Interviewer: We have a nanobody and its target, a eukaryotic 14-3-3 domain-containing protein.

Target: MDRTDLIQKAKLAEQAERYDDMADCMREVTEMGDICNNVLKLLDNYLITNSKNPESKVFYLKMKGDYYRYLAEVASGDNKSKTIENSQQAYQSAFDISKTEMEPTHPIRLGLALNFSVFFYEILNSPDKACELAKKAFDDAIAELDQLHEESYKDSTLIMQLLRDNLTLWTSDNAPEEGNAGEGEAGETEN

Starting nanobody: QVQLQESGGGLVQAGGSLRLSCTTSGFTSSNYINSWFRQAPGEEREFVGAIFSSDGSTDYADSVEGRFTISRDNAKNTFYLQMNSLKTEDTAVYYCARLDEPPRRRRDLFVELVWGQGTQVTVSS

A model of the two together, with the target as the first chain:
């Protein structure tokens, strides 16, 4: 099975929320790590270094953060800590560029904020920071909705909805317990 | 399912020209990077060039800049590699690839690198 097939298989299992099937995919950790490392090699050696505009650079650096995050999900020991650092550095670099070079409604900027907030929530176990980042991105986009371009409108509004969905879920998880936690989860079984 | 299909490879004399096509299907994102890579026998796969979906801007490896051009026809879901002034060192299997970020049902966007099957380009002296 080539590297693309393994990534696609893991992606499909995650999309279906089939966690028993995710355990089967995790037995192939070495092969998944090789796929992620090959993608990261292409990003570092070719794609990032040849990028000449801010949109592509943000896209590549976001992808670098994403692939280190995938590695961190299956890493252990000292390797996990280094992988987390690399993920955060890539996301932060992309984030800094996106804030100065892109409108708040840009789908790439919004997608970066979404995934970086997921990094804080799921990898760093920092729900306050995750919510702060997601809320800021959503609010900044709302404030400039009149700058939405017709050709990117669907992507931007979809990602804004994902940010809002995460905020709703994460704030109910962090609310003080009143006996009915868990019923506030949204979007969990969407197709 | 998402797919990339290269076409247009073949045998060409040094100094000649060839145009490769890559037809894409099943992708739904508006923001993606379409690219060309190549692999000579016994070598690692190397970057040739890329085109960004939003503004059509292009990047090229130094070894091909000025000789190769990437273009697209969005109506046909196809992007191209025009290769001019071909040299024998351009002989390789050429792959199209796409960095795509489809919407997900979970709480993040999944970035995916998808490869075509490759097409042989042979430049004879």

How does it sit?

Designer: It lies mainly against helices. Its framework F37, F47 and W115 cover the target's L42, Y46 and L47, while its I33 and L99 meet the target's F59 and Y60. CDR3 reaches the target's R69, N115 and I159. All structures here, and all gains, losses and ties, are computed rather than measured.

Interviewer: What does R105P do in CDR3?

Designer: Predicted affinity decreases sharply. The arginine touches the target's tail and hydrogen-bonds to its E190 backbone. Proline cannot donate that bond and constrains the loop, and the variant has no reliable pose.

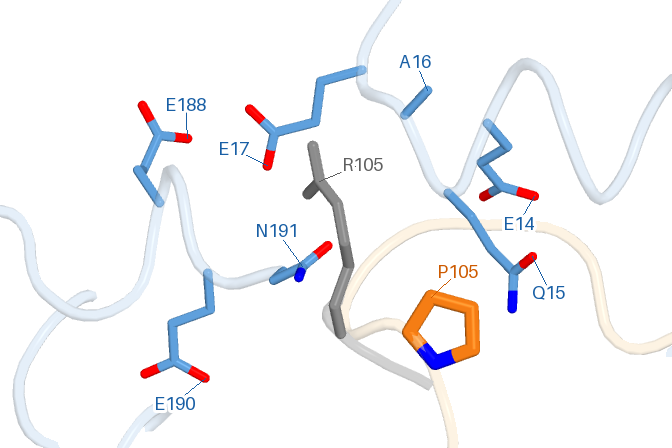
R105P overlaid on the earlier pose near target E190 and N191, with the old side chain gray, the new one orange and target residues blue. These views use one predicted model apiece and draw its polar contacts as dashes; the text goes by what most predictions agree on, which may be fewer bonds.

Interviewer: And N31S/D59L?

Designer: It is expected to hurt badly. In CDR1, N31 touches target I108; in CDR2, D59 hydrogen-bonds to the backbone of target K52. The variant's placement is uncertain, and either change could be responsible.

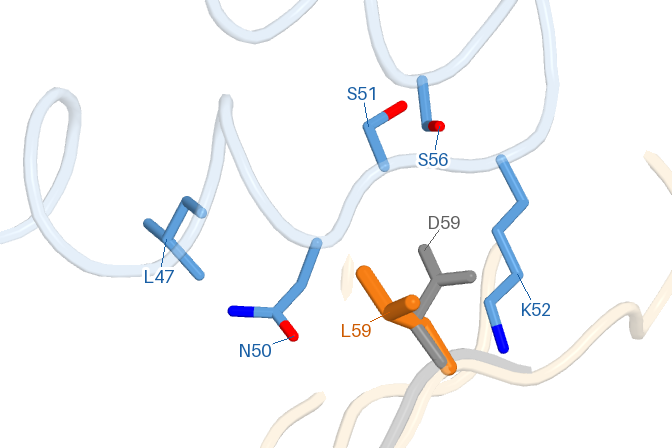
D59L overlaid on the earlier pose near target N50, S51 and K52.

Interviewer: What about S30D/A50K?

Designer: It is predicted to be very damaging, with no dependable pose. S30 hydrogen-bonds to target D155, which could repel an aspartate. A50 grazes target Y60, where lysine may not fit.

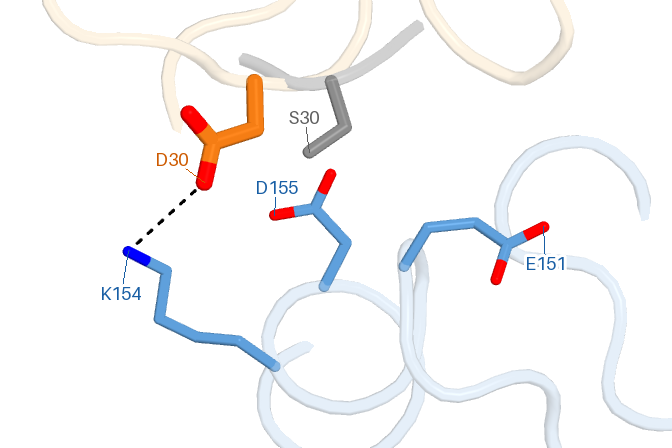
S30D beside target K154 and D155.

Interviewer: How does S30I/Y32R fare in CDR1?

Designer: It is predicted to be tolerated, but isn't kept. Isoleucine trades the hydrogen bonds for packing against target D155, L158 and I159, perhaps offsetting losses elsewhere. Position 32 gives up a faint contact with target F59.

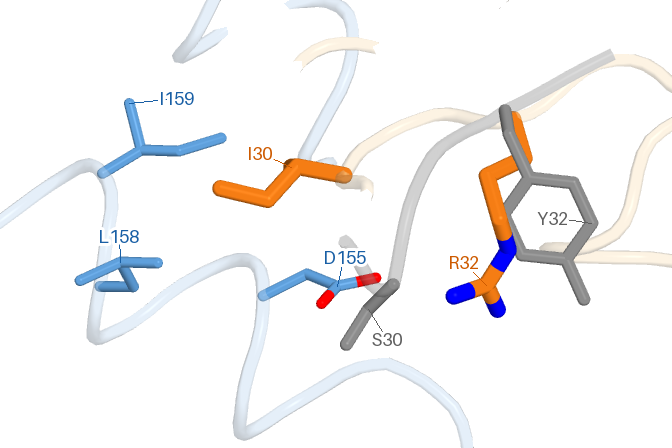
S30I/Y32R near target D155, L158 and I159, with the old binder overlaid on the new pose.

Interviewer: And R105P/F110V?

Designer: Predicted affinity decreases. Besides replacing the arginine, this removes a CDR3 ring resting on target Y70. Without a trustworthy pose, the contacts explain little.

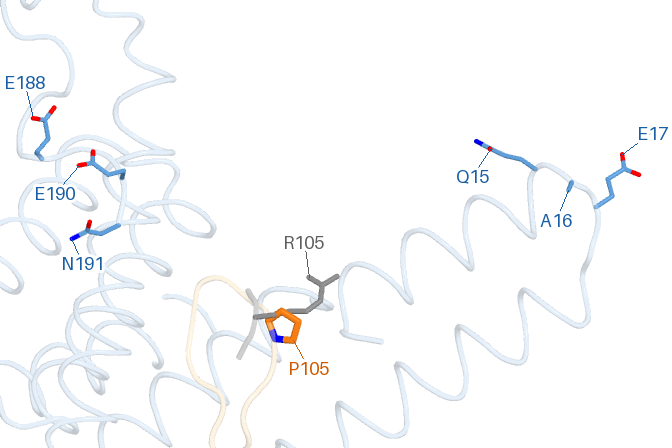
R105P near target E188, E190 and N191.

Interviewer: What does A50V do alone?

Designer: It is predicted to destabilize the complex greatly. Branched valine may crowd the space beside target Y60, though no reliable pose confirms that.

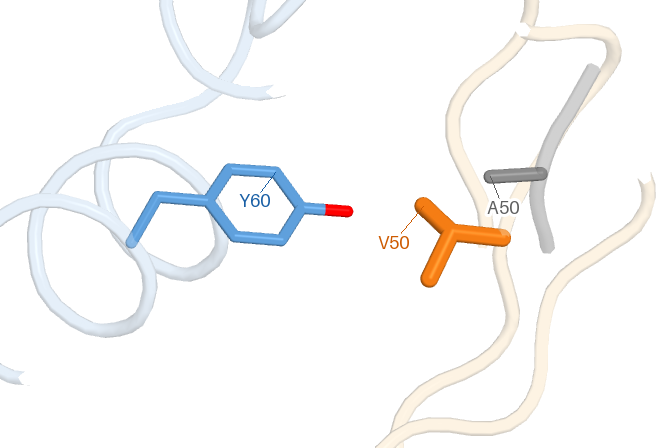
A50V beside target Y60.

Interviewer: And R104G?

Designer: Predicted affinity is about the same. This CDR3 arginine only brushes target L162, and glycine makes no lasting contact, so little seems lost. The start remains the best design so far.

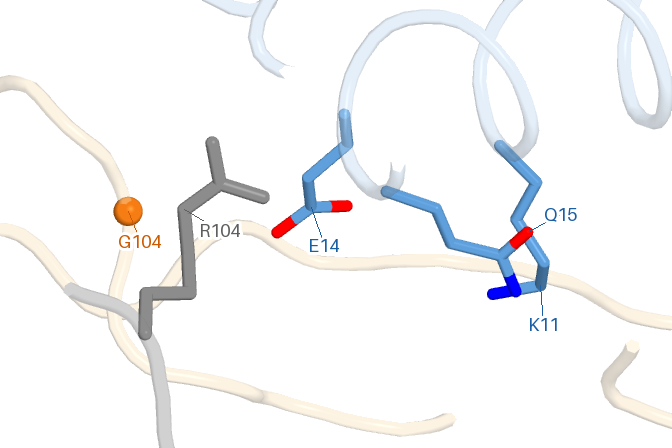
R104G with target K11, E14 and Q15.

Interviewer: What about E112Y?

Designer: It is predicted to be advantageous and is carried forward. Either residue at this CDR3 position only skims target Y67. Binder V111 gains contact with target F59, while binder E65 loses its salt bridge to target K52, so the contacts offer no clear explanation.

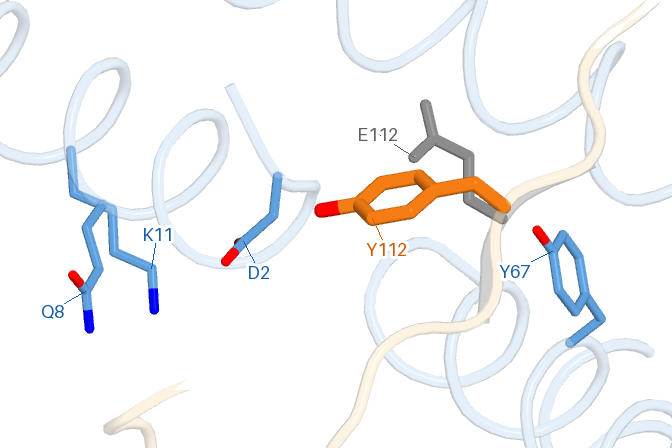
E112Y with target Q8, K11 and Y67.

Interviewer: On that background, what does D55S/F110V do?

Designer: Predicted affinity increases, and both changes stay. In CDR2, D55 sits near the target's similarly negative E55; serine hydrogen-bonds to it instead. Valine still contacts target Y70. Relieving repulsion is a plausible cause, but the changes arrive together.

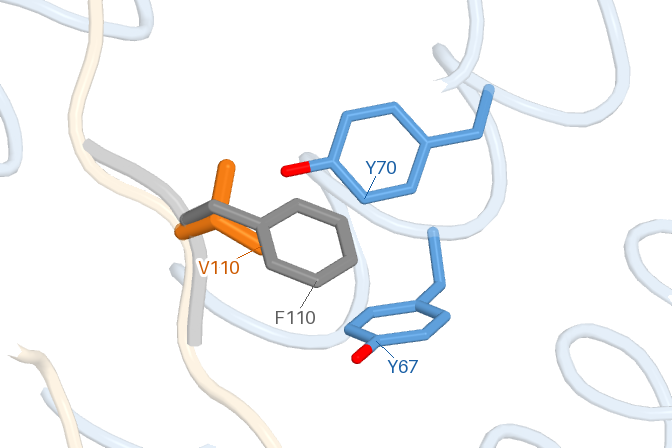
F110V beside target Y67 and Y70.

Interviewer: And F52L/P102I?

Designer: It is predicted to stabilize the complex and becomes the best design so far. Here F52 hardly reaches target E55, whereas leucine nestles against both E55 and I108. Binder T58 also gains a backbone hydrogen bond to target N53. Position 102 has no steady contact either way, though losing proline could reshape CDR3.

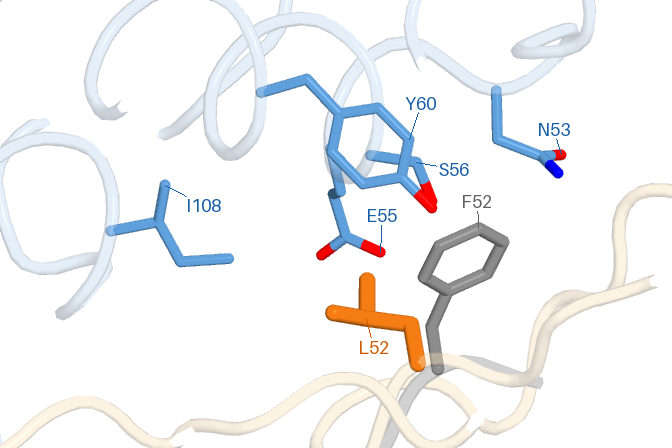
F52L among target N53, E55 and I108.

Interviewer: How about T58Y/D59S in CDR2?

Designer: Predicted affinity falls steeply. Both original residues hydrogen-bond to target N53, and D59 also to the backbone of target K52. In the shifted pose, tyrosine has no steady partner and serine merely grazes target N50, suggesting this polar network anchors the loop.

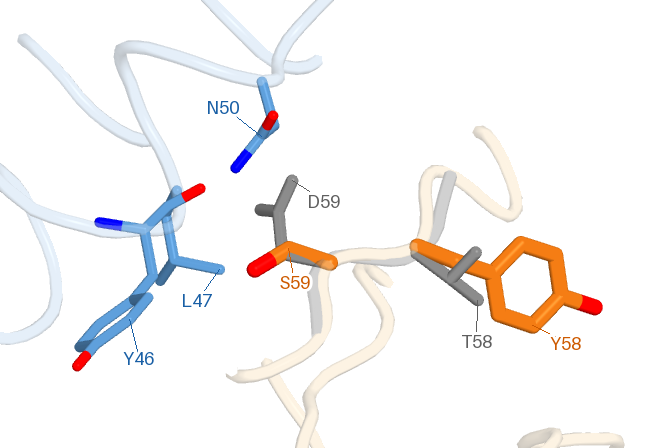
T58Y/D59S near target Y46, L47 and N50, with the old binder overlaid on the new pose.

Interviewer: And D108Y/V110I in CDR3?

Designer: It is expected to hurt. Tyrosine exchanges the salt bridge with target R69 for packing on target V118. Position 110 stays in marginal contact with target Y70, so the lost charge pair is the likelier cause.

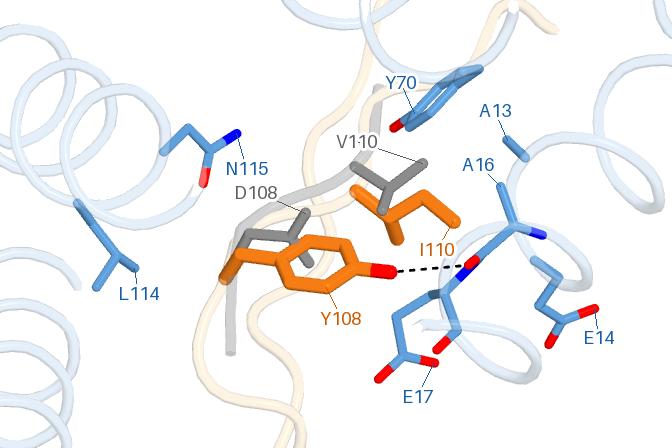
D108Y/V110I with target Y70, L114 and N115.

Interviewer: What does A50W/D108L do?

Designer: It is predicted to be severely damaging. Leucine likewise meets target V118 and cannot pair with R69. Tryptophan presses on target S56 and Y60, the pose moves, and binder T58 and D59 lose their bonds to target N53. Bulk at position 50 may displace CDR2.

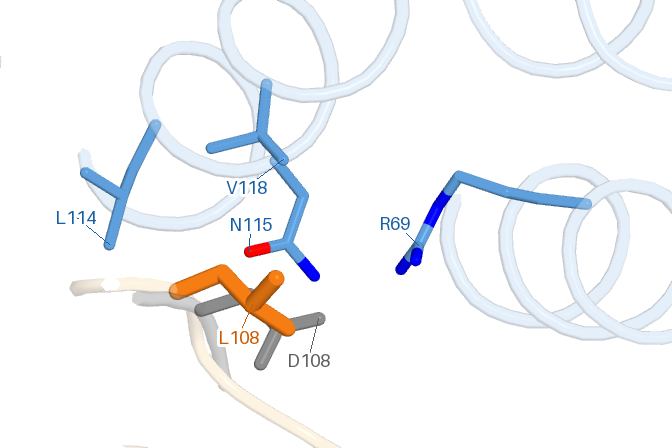
D108L near target R69 and V118.

Interviewer: And R104Y/L113R?

Designer: Predicted affinity decreases. Tyrosine removes a positive charge near target R69 and lies against target L114, V118 and L162. But arginine at 113 loses leucine's hydrophobic contact with target L42, and in the altered pose binder S30 loses its bond to target D155. The losses apparently outweigh the new packing.

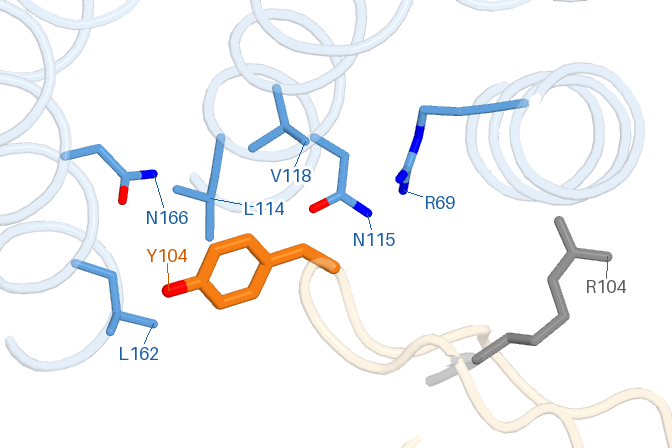
R104Y near target L114, V118 and L162, with the old binder overlaid on the new pose.

Interviewer: What about N34D/R105P?

Designer: It is predicted to be tolerated, though it isn't adopted. Position 34 in CDR1 makes no steady contact before or after, and proline brushes target L162. In this background R105 has no regular partner, which may explain the milder result, although N34D could contribute.

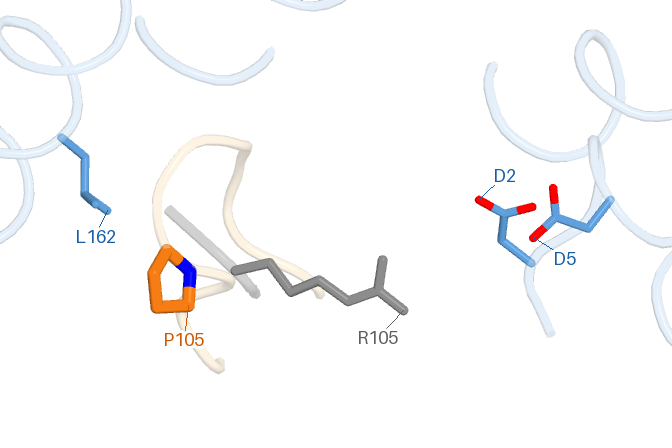
R105P with target D2, D5 and L162.

Interviewer: And D108K/L109P?

Designer: It is predicted to destabilize the complex strongly. Lysine loses the salt bridge and could be repelled by target R69. Binder L109 fits against target G111, L114 and I159, its backbone bonding to N115. Proline ends up by target M32 and Y70 as the pose changes.

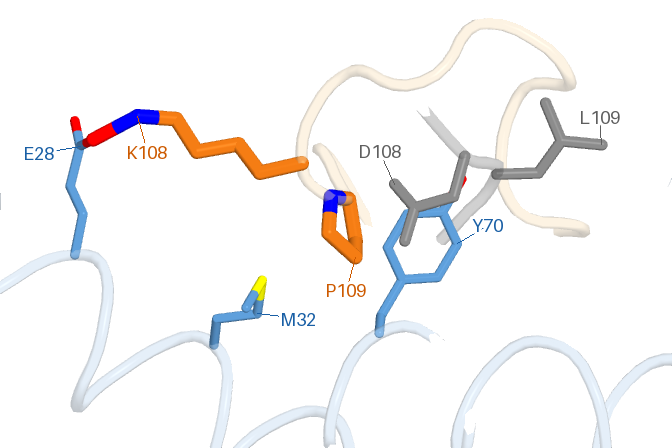
D108K/L109P near target M32 and Y70, with the old binder overlaid on the new pose.

Interviewer: What does L109H do alone?

Designer: Predicted affinity decreases greatly. The backbone bond to target N115 and contact with I159 survive, but packing against G111 and L114 goes. That points to the side chain: a flat, polar ring seems ill suited to this hydrophobic patch.

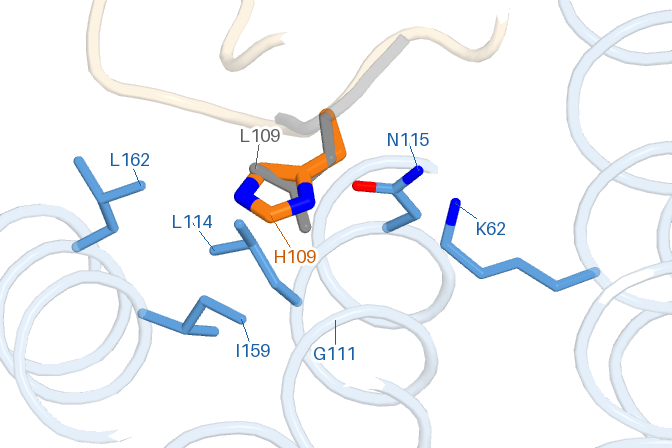
L109H among target G111, L114, N115 and I159.

Interviewer: And R104Y/L109F?

Designer: It is expected to hurt substantially. The binder shifts, tyrosine again meets target L114, V118 and L162, and phenylalanine lands by target M32 and Y70. Binder L99 also leaves target F59 and Y60. Either new ring could drive that rearrangement.

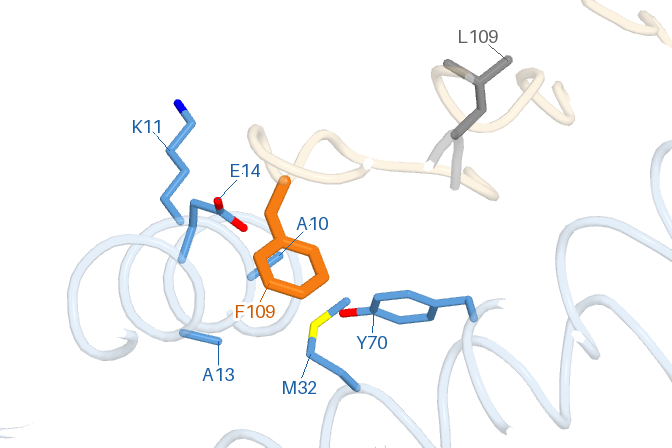
L109F near target M32 and Y70, with the old binder overlaid on the new pose.

Interviewer: Which design is best overall?

Designer: The one carrying F52L/D55S/P102I/F110V/E112Y. Its predicted affinity is far above the start's, and its interface is modelled with confidence.

Final sequence: QVQLQESGGGLVQAGGSLRLSCTTSGFTSSNYINSWFRQAPGEEREFVGAILSSSGSTDYADSVEGRFTISRDNAKNTFYLQMNSLKTEDTAVYYCARLDEIPRRRRDLVVYLVWGQGTQVTVSS

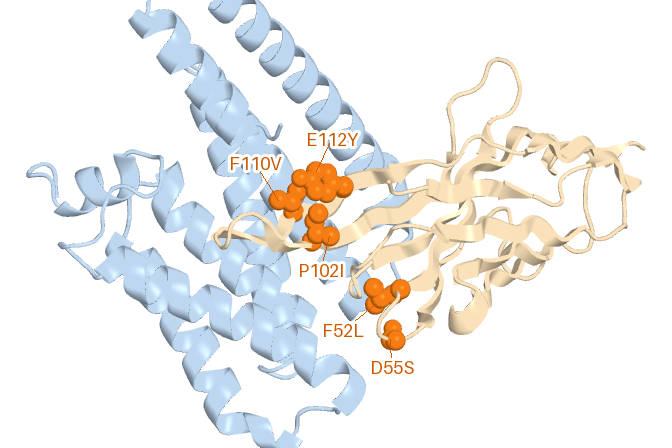
The final complex, with the target pale blue, the binder pale orange and the changed side chains as orange spheres.

Interviewer: So what does this target want from a binder?

Designer: The predictions favor leucine at binder position 109, against target G111, L114 and I159, and an acidic residue at 108 facing target R69. In CDR2 they favor small A50, aliphatic L52, a neutral hydrogen-bonding side chain at 55, and T58 and D59 holding the target loop around N53, though much of this evidence comes from paired changes. Tyrosine is preferred to glutamate at 112, for unclear reasons.

The modelled interface also rests on hydrophobic side chains: binder I33, L99 and V111 around target F59, and binder F37, F47, L113 and W115 along target L42, Y46 and L47. The predictions argue against bulk at 50, negative charge facing target E55, rings at 109, and giving up the polar anchors at 59 and 108.